# An antibody Fv against a NIPSNAP domain protein

The target was a NIPSNAP domain-containing protein from Hyphomicrobiales.

Target sequence: MYMRVTTFKVDPARLPELAQRVQDMKRLANVIPGLVSSHVAWRSDGHGTVVGIYESQERATAAVKRIQAMWGVMASLVTEAPRVDAYDVVAPMLAKD

Starting Fv, with each chain numbered sequentially: VH: QVQLQESGPGLVAPSQSLSITCTVSGFSVSRYMFNWVRQPPGKGLEWLGMILWDDGDSYNSALKSRLSISKDNSKSQVFLKMNSLHTDDTARYYCARKKGSKVDYWGQGTTVTVSS VL: DIVLTQSPASLSASVGETVTITCRASGNIGKDLAWYQQKQGKSPQLLVYYTNKRADGVPSRFSGSGSGTQYSLKINSLQPDDFGSYYCQHYYNLPWTFGGGTKLEIK

All structures here were modelled, and every effect on binding was predicted from those models rather than measured.

## CDR-H1, CDR-L1 and CDR-H2

The first mutant combined heavy R31E with light K31S, and no effect on affinity was expected. In CDR-H1, heavy R31 had sat near the like charge of target R83, whereas glutamate only grazed target A81. Reversing the charge removed a possible repulsion but formed no salt bridge. Light position 31, in CDR-L1, had no consistent contact with either side chain. The starting design remained the current lead.

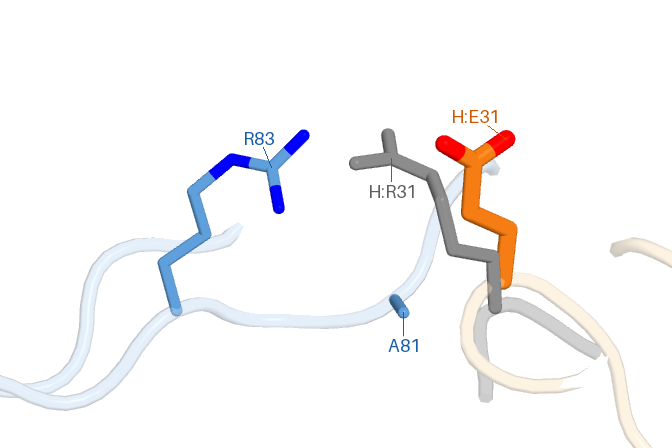
Heavy R31E near target A81 and R83, with the old side chain in gray, the new one in orange and target residues in blue. Throughout, dashed lines are the polar contacts of just the one model drawn; the discussion ignores those that don't recur across predictions.

After heavy D55G and heavy S58F, both in CDR-H2, predicted affinity stood far above that of the current lead. Heavy S58 had made no lasting contact, but phenylalanine packed against target A69 and G72. Such small residues leave a helix surface open to a flat ring, which plausibly explained the gain. Heavy position 55 brushed target Q68 before and after, and heavy R31 now packed against target R83. Although neither change was isolated, both were carried forward in the new lead.

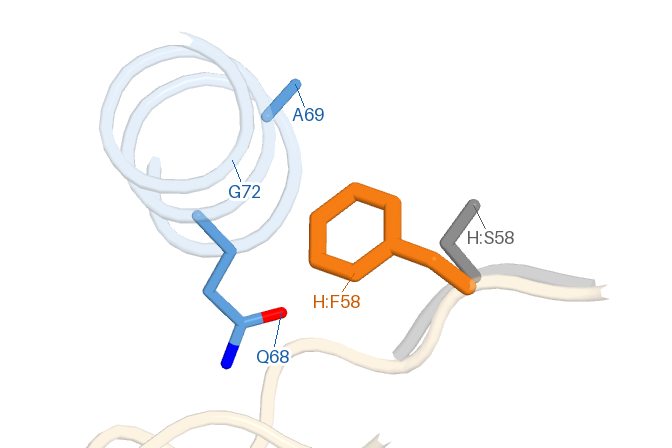
Heavy S58F beside target Q68, A69 and G72.

## CDR-H3 and the target loop

The mutant with heavy G100A and light L94Q paralleled the current lead in modelled binding. In CDR-H3, heavy G100 had skimmed target A75, V78 and T79, and alanine packed against T79. In CDR-L3, light position 94 traded packing on target G72 for a hydrogen bond to its backbone. Heavy R31 stopped packing on target R83, while light D32 no longer lay near the like charge of target E17. These shifts may have offset one another, and neither change was kept.

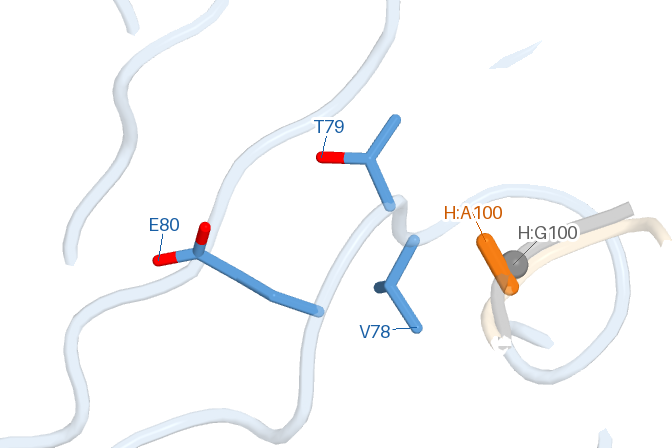
Heavy G100A with target V78, T79 and E80.

Given heavy R31L and heavy D57I, predicted binding dropped sharply. Heavy R31 had hydrogen-bonded to the backbone of target A81 and packed against A81 and R83, while leucine barely reached A81. In CDR-H2, heavy D57 had formed a salt bridge with target K65, which isoleucine could not replace. Since heavy position 31 had already tolerated glutamate, the lost salt bridge seemed the likelier cause, though the pairing left this unproven.

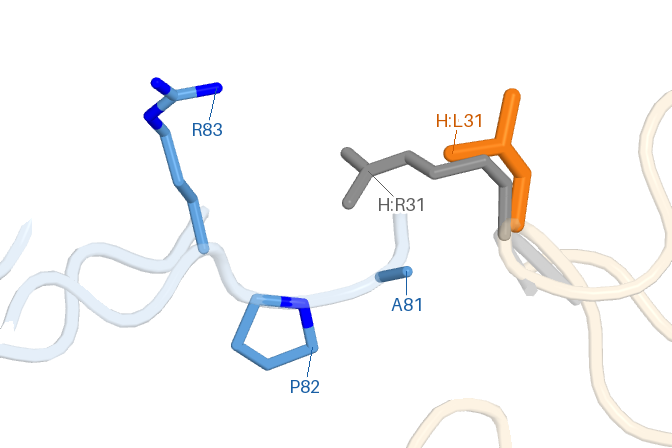
Heavy R31L near target A81, P82 and R83.

Heavy G100S alone was expected to have little effect on affinity. Serine only brushed target T79, much as glycine had brushed that part of the target. Elsewhere, light D32 lost a hydrogen bond to target S76, and light K53 lost a salt bridge with target D11. The contacts did not explain why these losses cost so little, and the lead was retained.

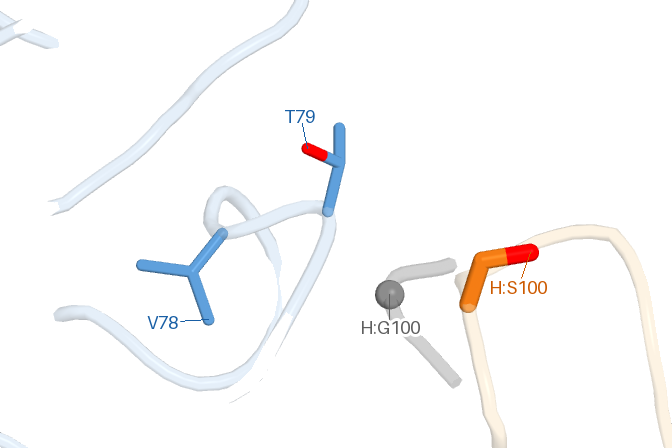
Heavy G100S next to target V78 and T79.

## The light-chain loops and the rim

With light K31S on its own, computed affinity stood level with that of the current lead. Neither lysine nor serine engaged the target steadily, so this charge appeared dispensable. Heavy R31 lost its packing on target R83 without evident cost. The change was not adopted.

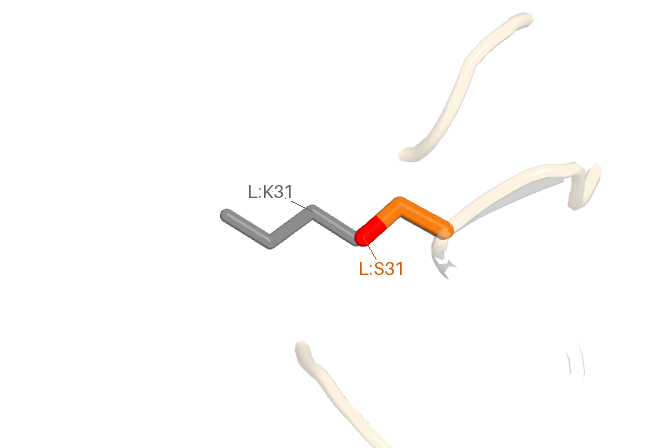
Light K31S, with no target residue close enough to be drawn.

The light K53Y mutant underperformed the current lead in predicted binding. In CDR-L2, light K53 had paired with target D11, whereas the uncharged tyrosine found no stable partner. Heavy R31 also came off target R83, but that had been harmless before. The lost charge pair was the more plausible cause, although its disappearance in the heavy G100S mutant suggested that it was not the whole explanation.

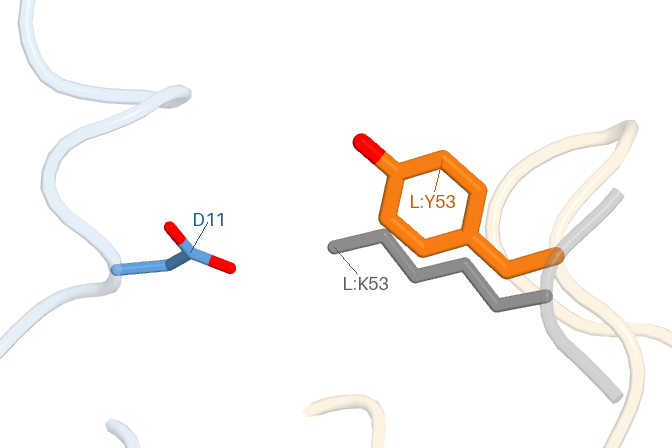
Light K53Y near target D11.

Modelled binding fell steeply with heavy G56P and light Y92N. Heavy G56, in CDR-H2, had only grazed target Q68, and light Y92, in CDR-L3, had lightly touched target R21 and S76. The mutant could not be placed on the target with confidence, so its contacts were unknown. Proline may have forbidden a backbone shape that glycine allowed, or the tyrosine ring may have supported its own loop.

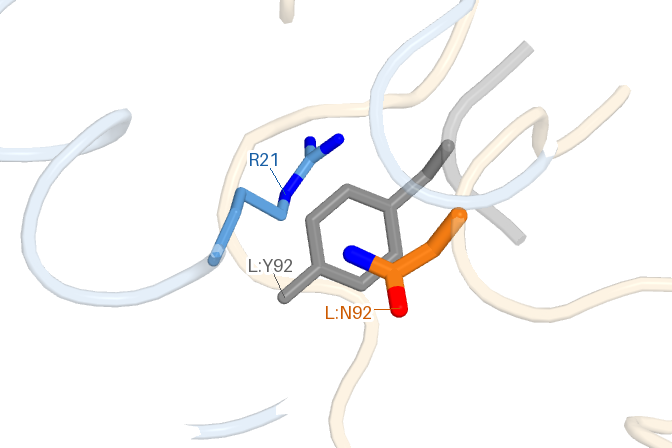
Light Y92N near target R21.

No appreciable effect on affinity was predicted for heavy S30K. This CDR-H1 position made no persistent contact as serine or as lysine, so the added positive charge apparently had nothing to pair with. The lead stayed as it was.

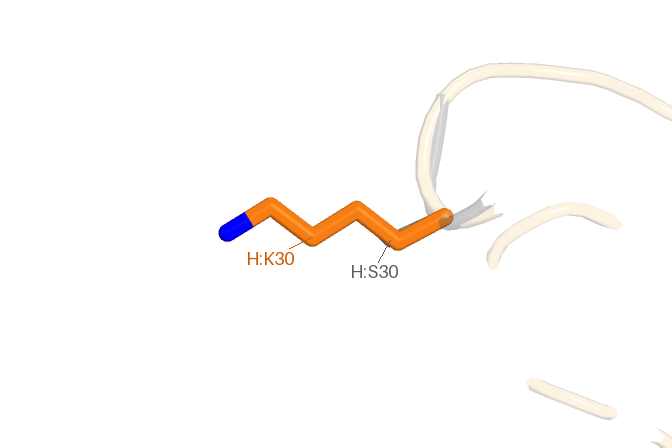
Heavy S30K, with no target residue near enough to be shown.

## CDR-H2 and neighboring CDR-H1

After heavy W53I, expected affinity stood far below that of the current lead. The CDR-H2 tryptophan had packed against target W71, V78, A81 and P82, spanning a hydrophobic patch where a helix met the following loop. The isoleucine mutant had no reliable binding mode. Hydrophobicity alone therefore seemed insufficient, probably because a short, branched side chain could not cover the same surface as the broad indole ring.

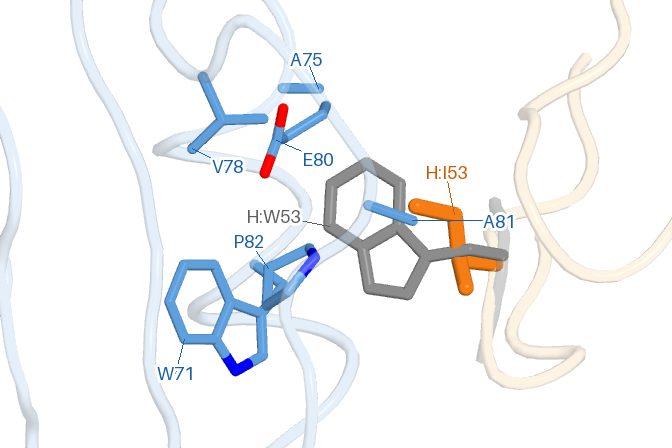
Heavy W53I laid onto the earlier design's pose, among target W71, A75, V78, E80, A81 and P82.

The mutant carrying heavy L52S and heavy D54Y badly underperformed the current lead in computed binding. These positions flanked heavy W53, with heavy L52 packing against target W71 and heavy D54 making a backbone hydrogen bond with target Q68. The new complex was too uncertain for contacts to be assigned. Serine would offer less nonpolar surface and tyrosine might crowd the loop, but their effects could not be separated.

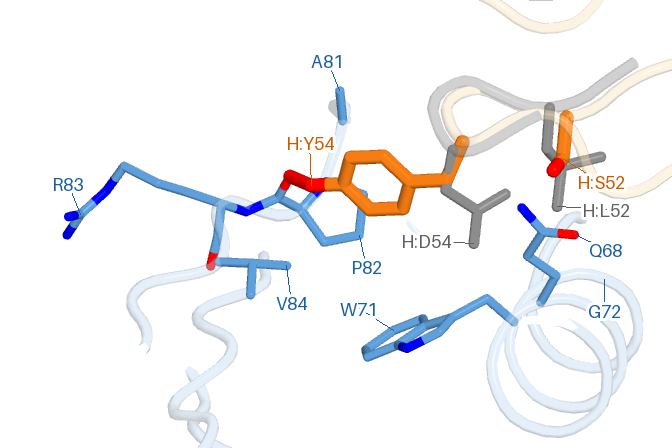
Heavy L52S and heavy D54Y with target residues including Q68, W71, G72 and P82.

With heavy R31S, predicted binding stayed level. Serine barely met target A81, giving up the arginine's hydrogen bond and packing while also removing its positive charge from beside target R83. Either these effects cancelled or the position contributed little. The change was not kept.

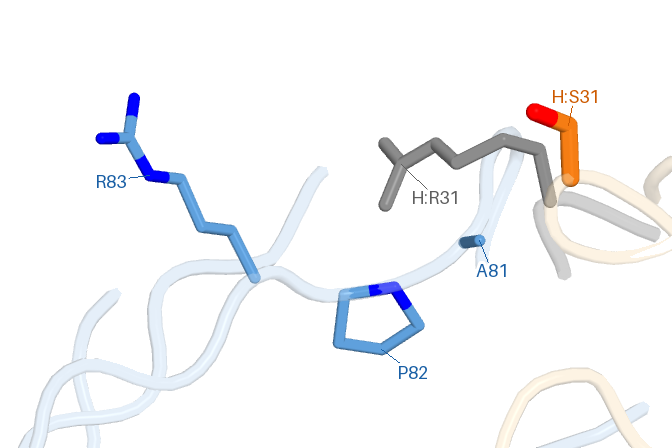
Heavy R31S beside target A81, P82 and R83.

The computed effect of heavy F58Y on affinity was strongly detrimental. Phenylalanine had rested on target A69 and G72. Tyrosine kept the contact with G72 and gained a hydrogen bond to the backbone of target Q68, but no longer packed on A69. Accommodating the hydroxyl may have pulled the ring from its seat or buried a polar group at a cost that the new bond did not repay.

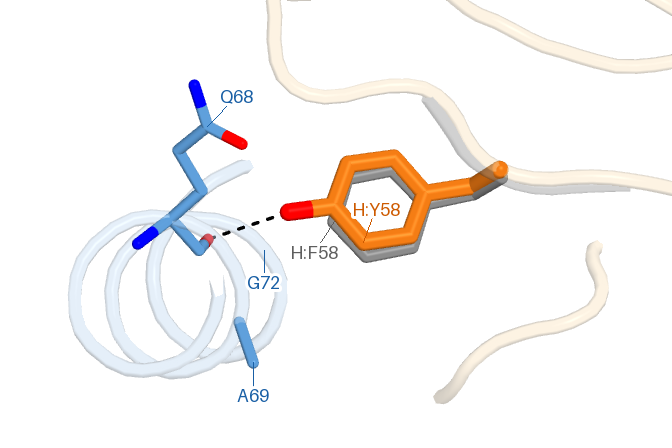
Heavy F58Y against target Q68, A69 and G72.

## CDR-L3, CDR-H3 and the helix bearing target S76

Heavy L52V together with light Y91W left predicted affinity far below that of the current lead. Heavy L52 had packed on target W71, and light Y91, in CDR-L3, on target S76. No dependable model of the complex emerged. Valine may have been too short or tryptophan too bulky. Both mutants that shortened heavy L52 had fared poorly, but each also carried another change.

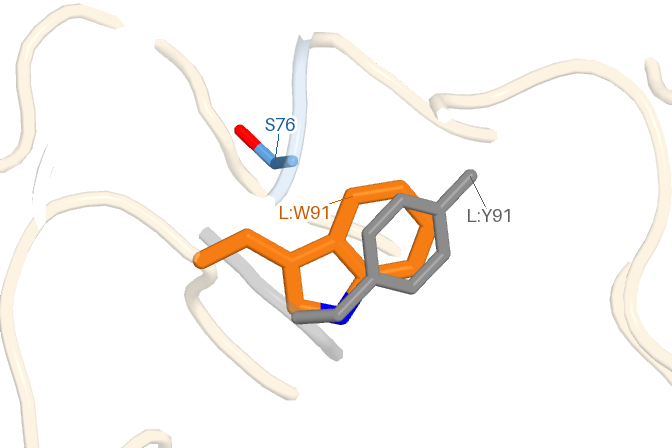
Light Y91W near target S76.

The light Y91L mutant fell short of the current lead in modelled binding. The ring's packing on target S76 gave way to a backbone hydrogen bond with that residue. Heavy K98 gained a hydrogen bond to the backbone of target A75, and light W96 packed on A75, while heavy R31 drew away from target A81 and R83. The new contacts apparently did not make up for the tyrosine's fit.

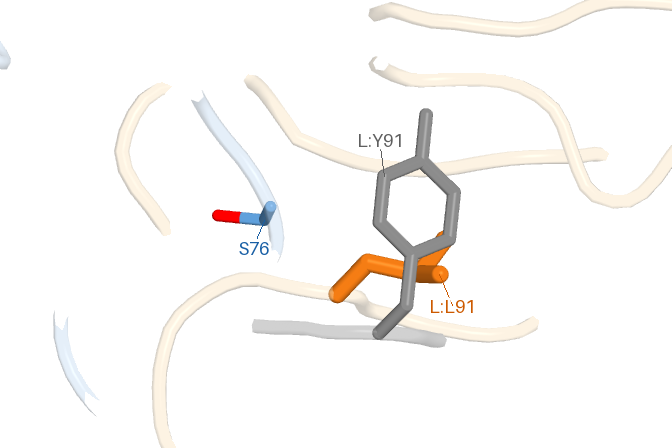
Light Y91L beside target S76.

Given heavy R31K and heavy G100S, expected binding held steady. Lysine only skimmed target A81, lacking the arginine's hydrogen bond and packing. The serine this time hydrogen-bonded to the backbone of target V78 and packed on T79. It had not done so as a single change, which suggested that these contacts were easily made and lost. Neither change was carried forward.

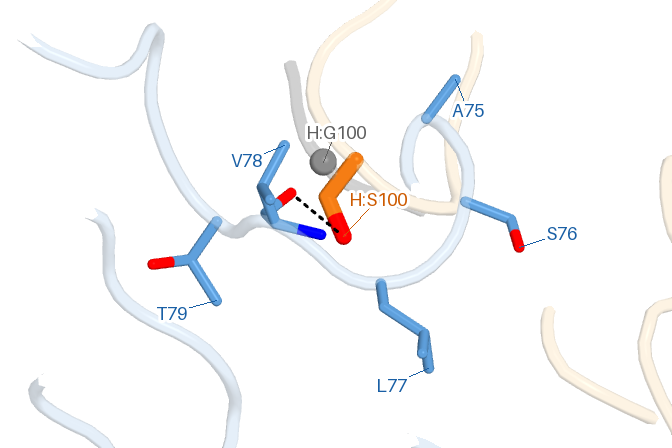
Heavy G100S alongside target A75, S76, L77, V78 and T79.

The predicted effect of light W96Y on affinity was beneficial. In CDR-L3, tryptophan had barely reached target A75, whereas tyrosine hydrogen-bonded to target S76. CDR-H3 also closed in on S76: heavy K98 packed against it and hydrogen-bonded to it, and heavy S101 added a backbone-to-backbone bond. The smaller ring and its hydroxyl may have let both chains settle around this serine. Heavy R31 lost its contacts with target A81 and R83, and the mutant became the current lead.

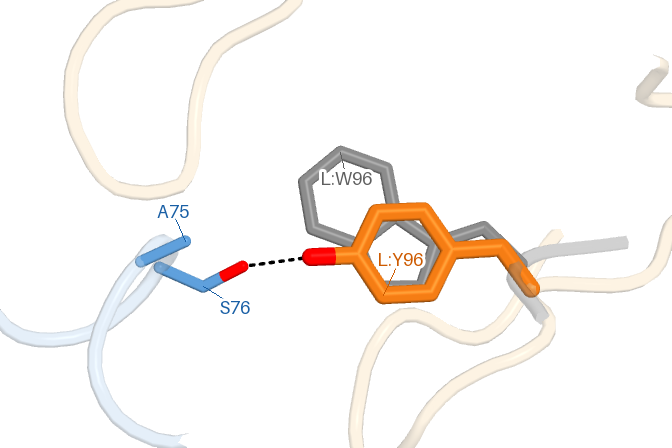
Light W96Y with target A75 and S76.

## What the predictions favored

The best design carried heavy D55G, heavy S58F and light W96Y. Its interface was modelled with confidence, and its predicted binding far exceeded that of the starting Fv.

Final sequence: VH: QVQLQESGPGLVAPSQSLSITCTVSGFSVSRYMFNWVRQPPGKGLEWLGMILWDGGDFYNSALKSRLSISKDNSKSQVFLKMNSLHTDDTARYYCARKKGSKVDYWGQGTTVTVSS VL: DIVLTQSPASLSASVGETVTITCRASGNIGKDLAWYQQKQGKSPQLLVYYTNKRADGVPSRFSGSGSGTQYSLKINSLQPDDFGSYYCQHYYNLPYTFGGGTKLEIK

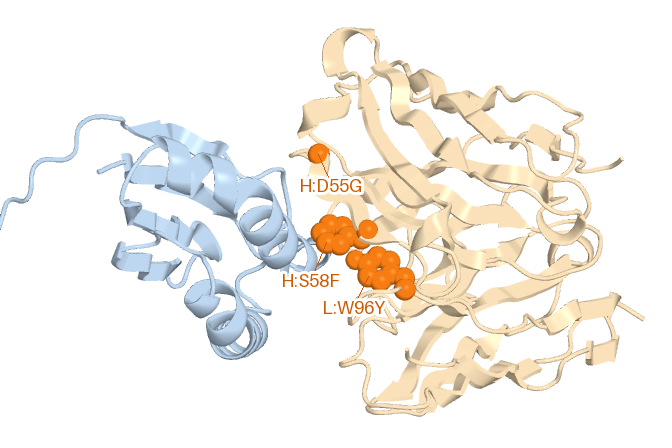
The whole final complex, with the target in pale blue, the binder in pale orange and side chains differing from the start as orange spheres.

The predictions favored a CDR-H2 closely fitted to the target's nonpolar surface: tryptophan at heavy 53 over target W71, V78, A81 and P82, and phenylalanine at heavy 58 over target A69 and G72. Paired changes also supported, less firmly, leucine at heavy 52 against target W71 and aspartate at heavy 57 opposite target K65.

Around target S76, they favored tyrosine at light 91 for packing and at light 96 for hydrogen bonding, joined by heavy K98 and S101. Lysine was preferred to tyrosine at light 53, near target D11. Light D32 formed salt bridges with target R14 and R21, and light Y50 contacted target R14 and E17, though neither position was varied.

Heavy 30 and light 31 tolerated the changes tried, heavy 100 accepted small residues, and heavy 31 accepted several polar ones. The models argued against replacing the rings at heavy 53 or light 91 with aliphatic side chains, adding a hydroxyl at heavy 58, or combining heavy G56P with light Y92N. A new hydrogen bond was not enough by itself, and the one in light W96Y came with a predicted gain when the neighboring packing was also preserved.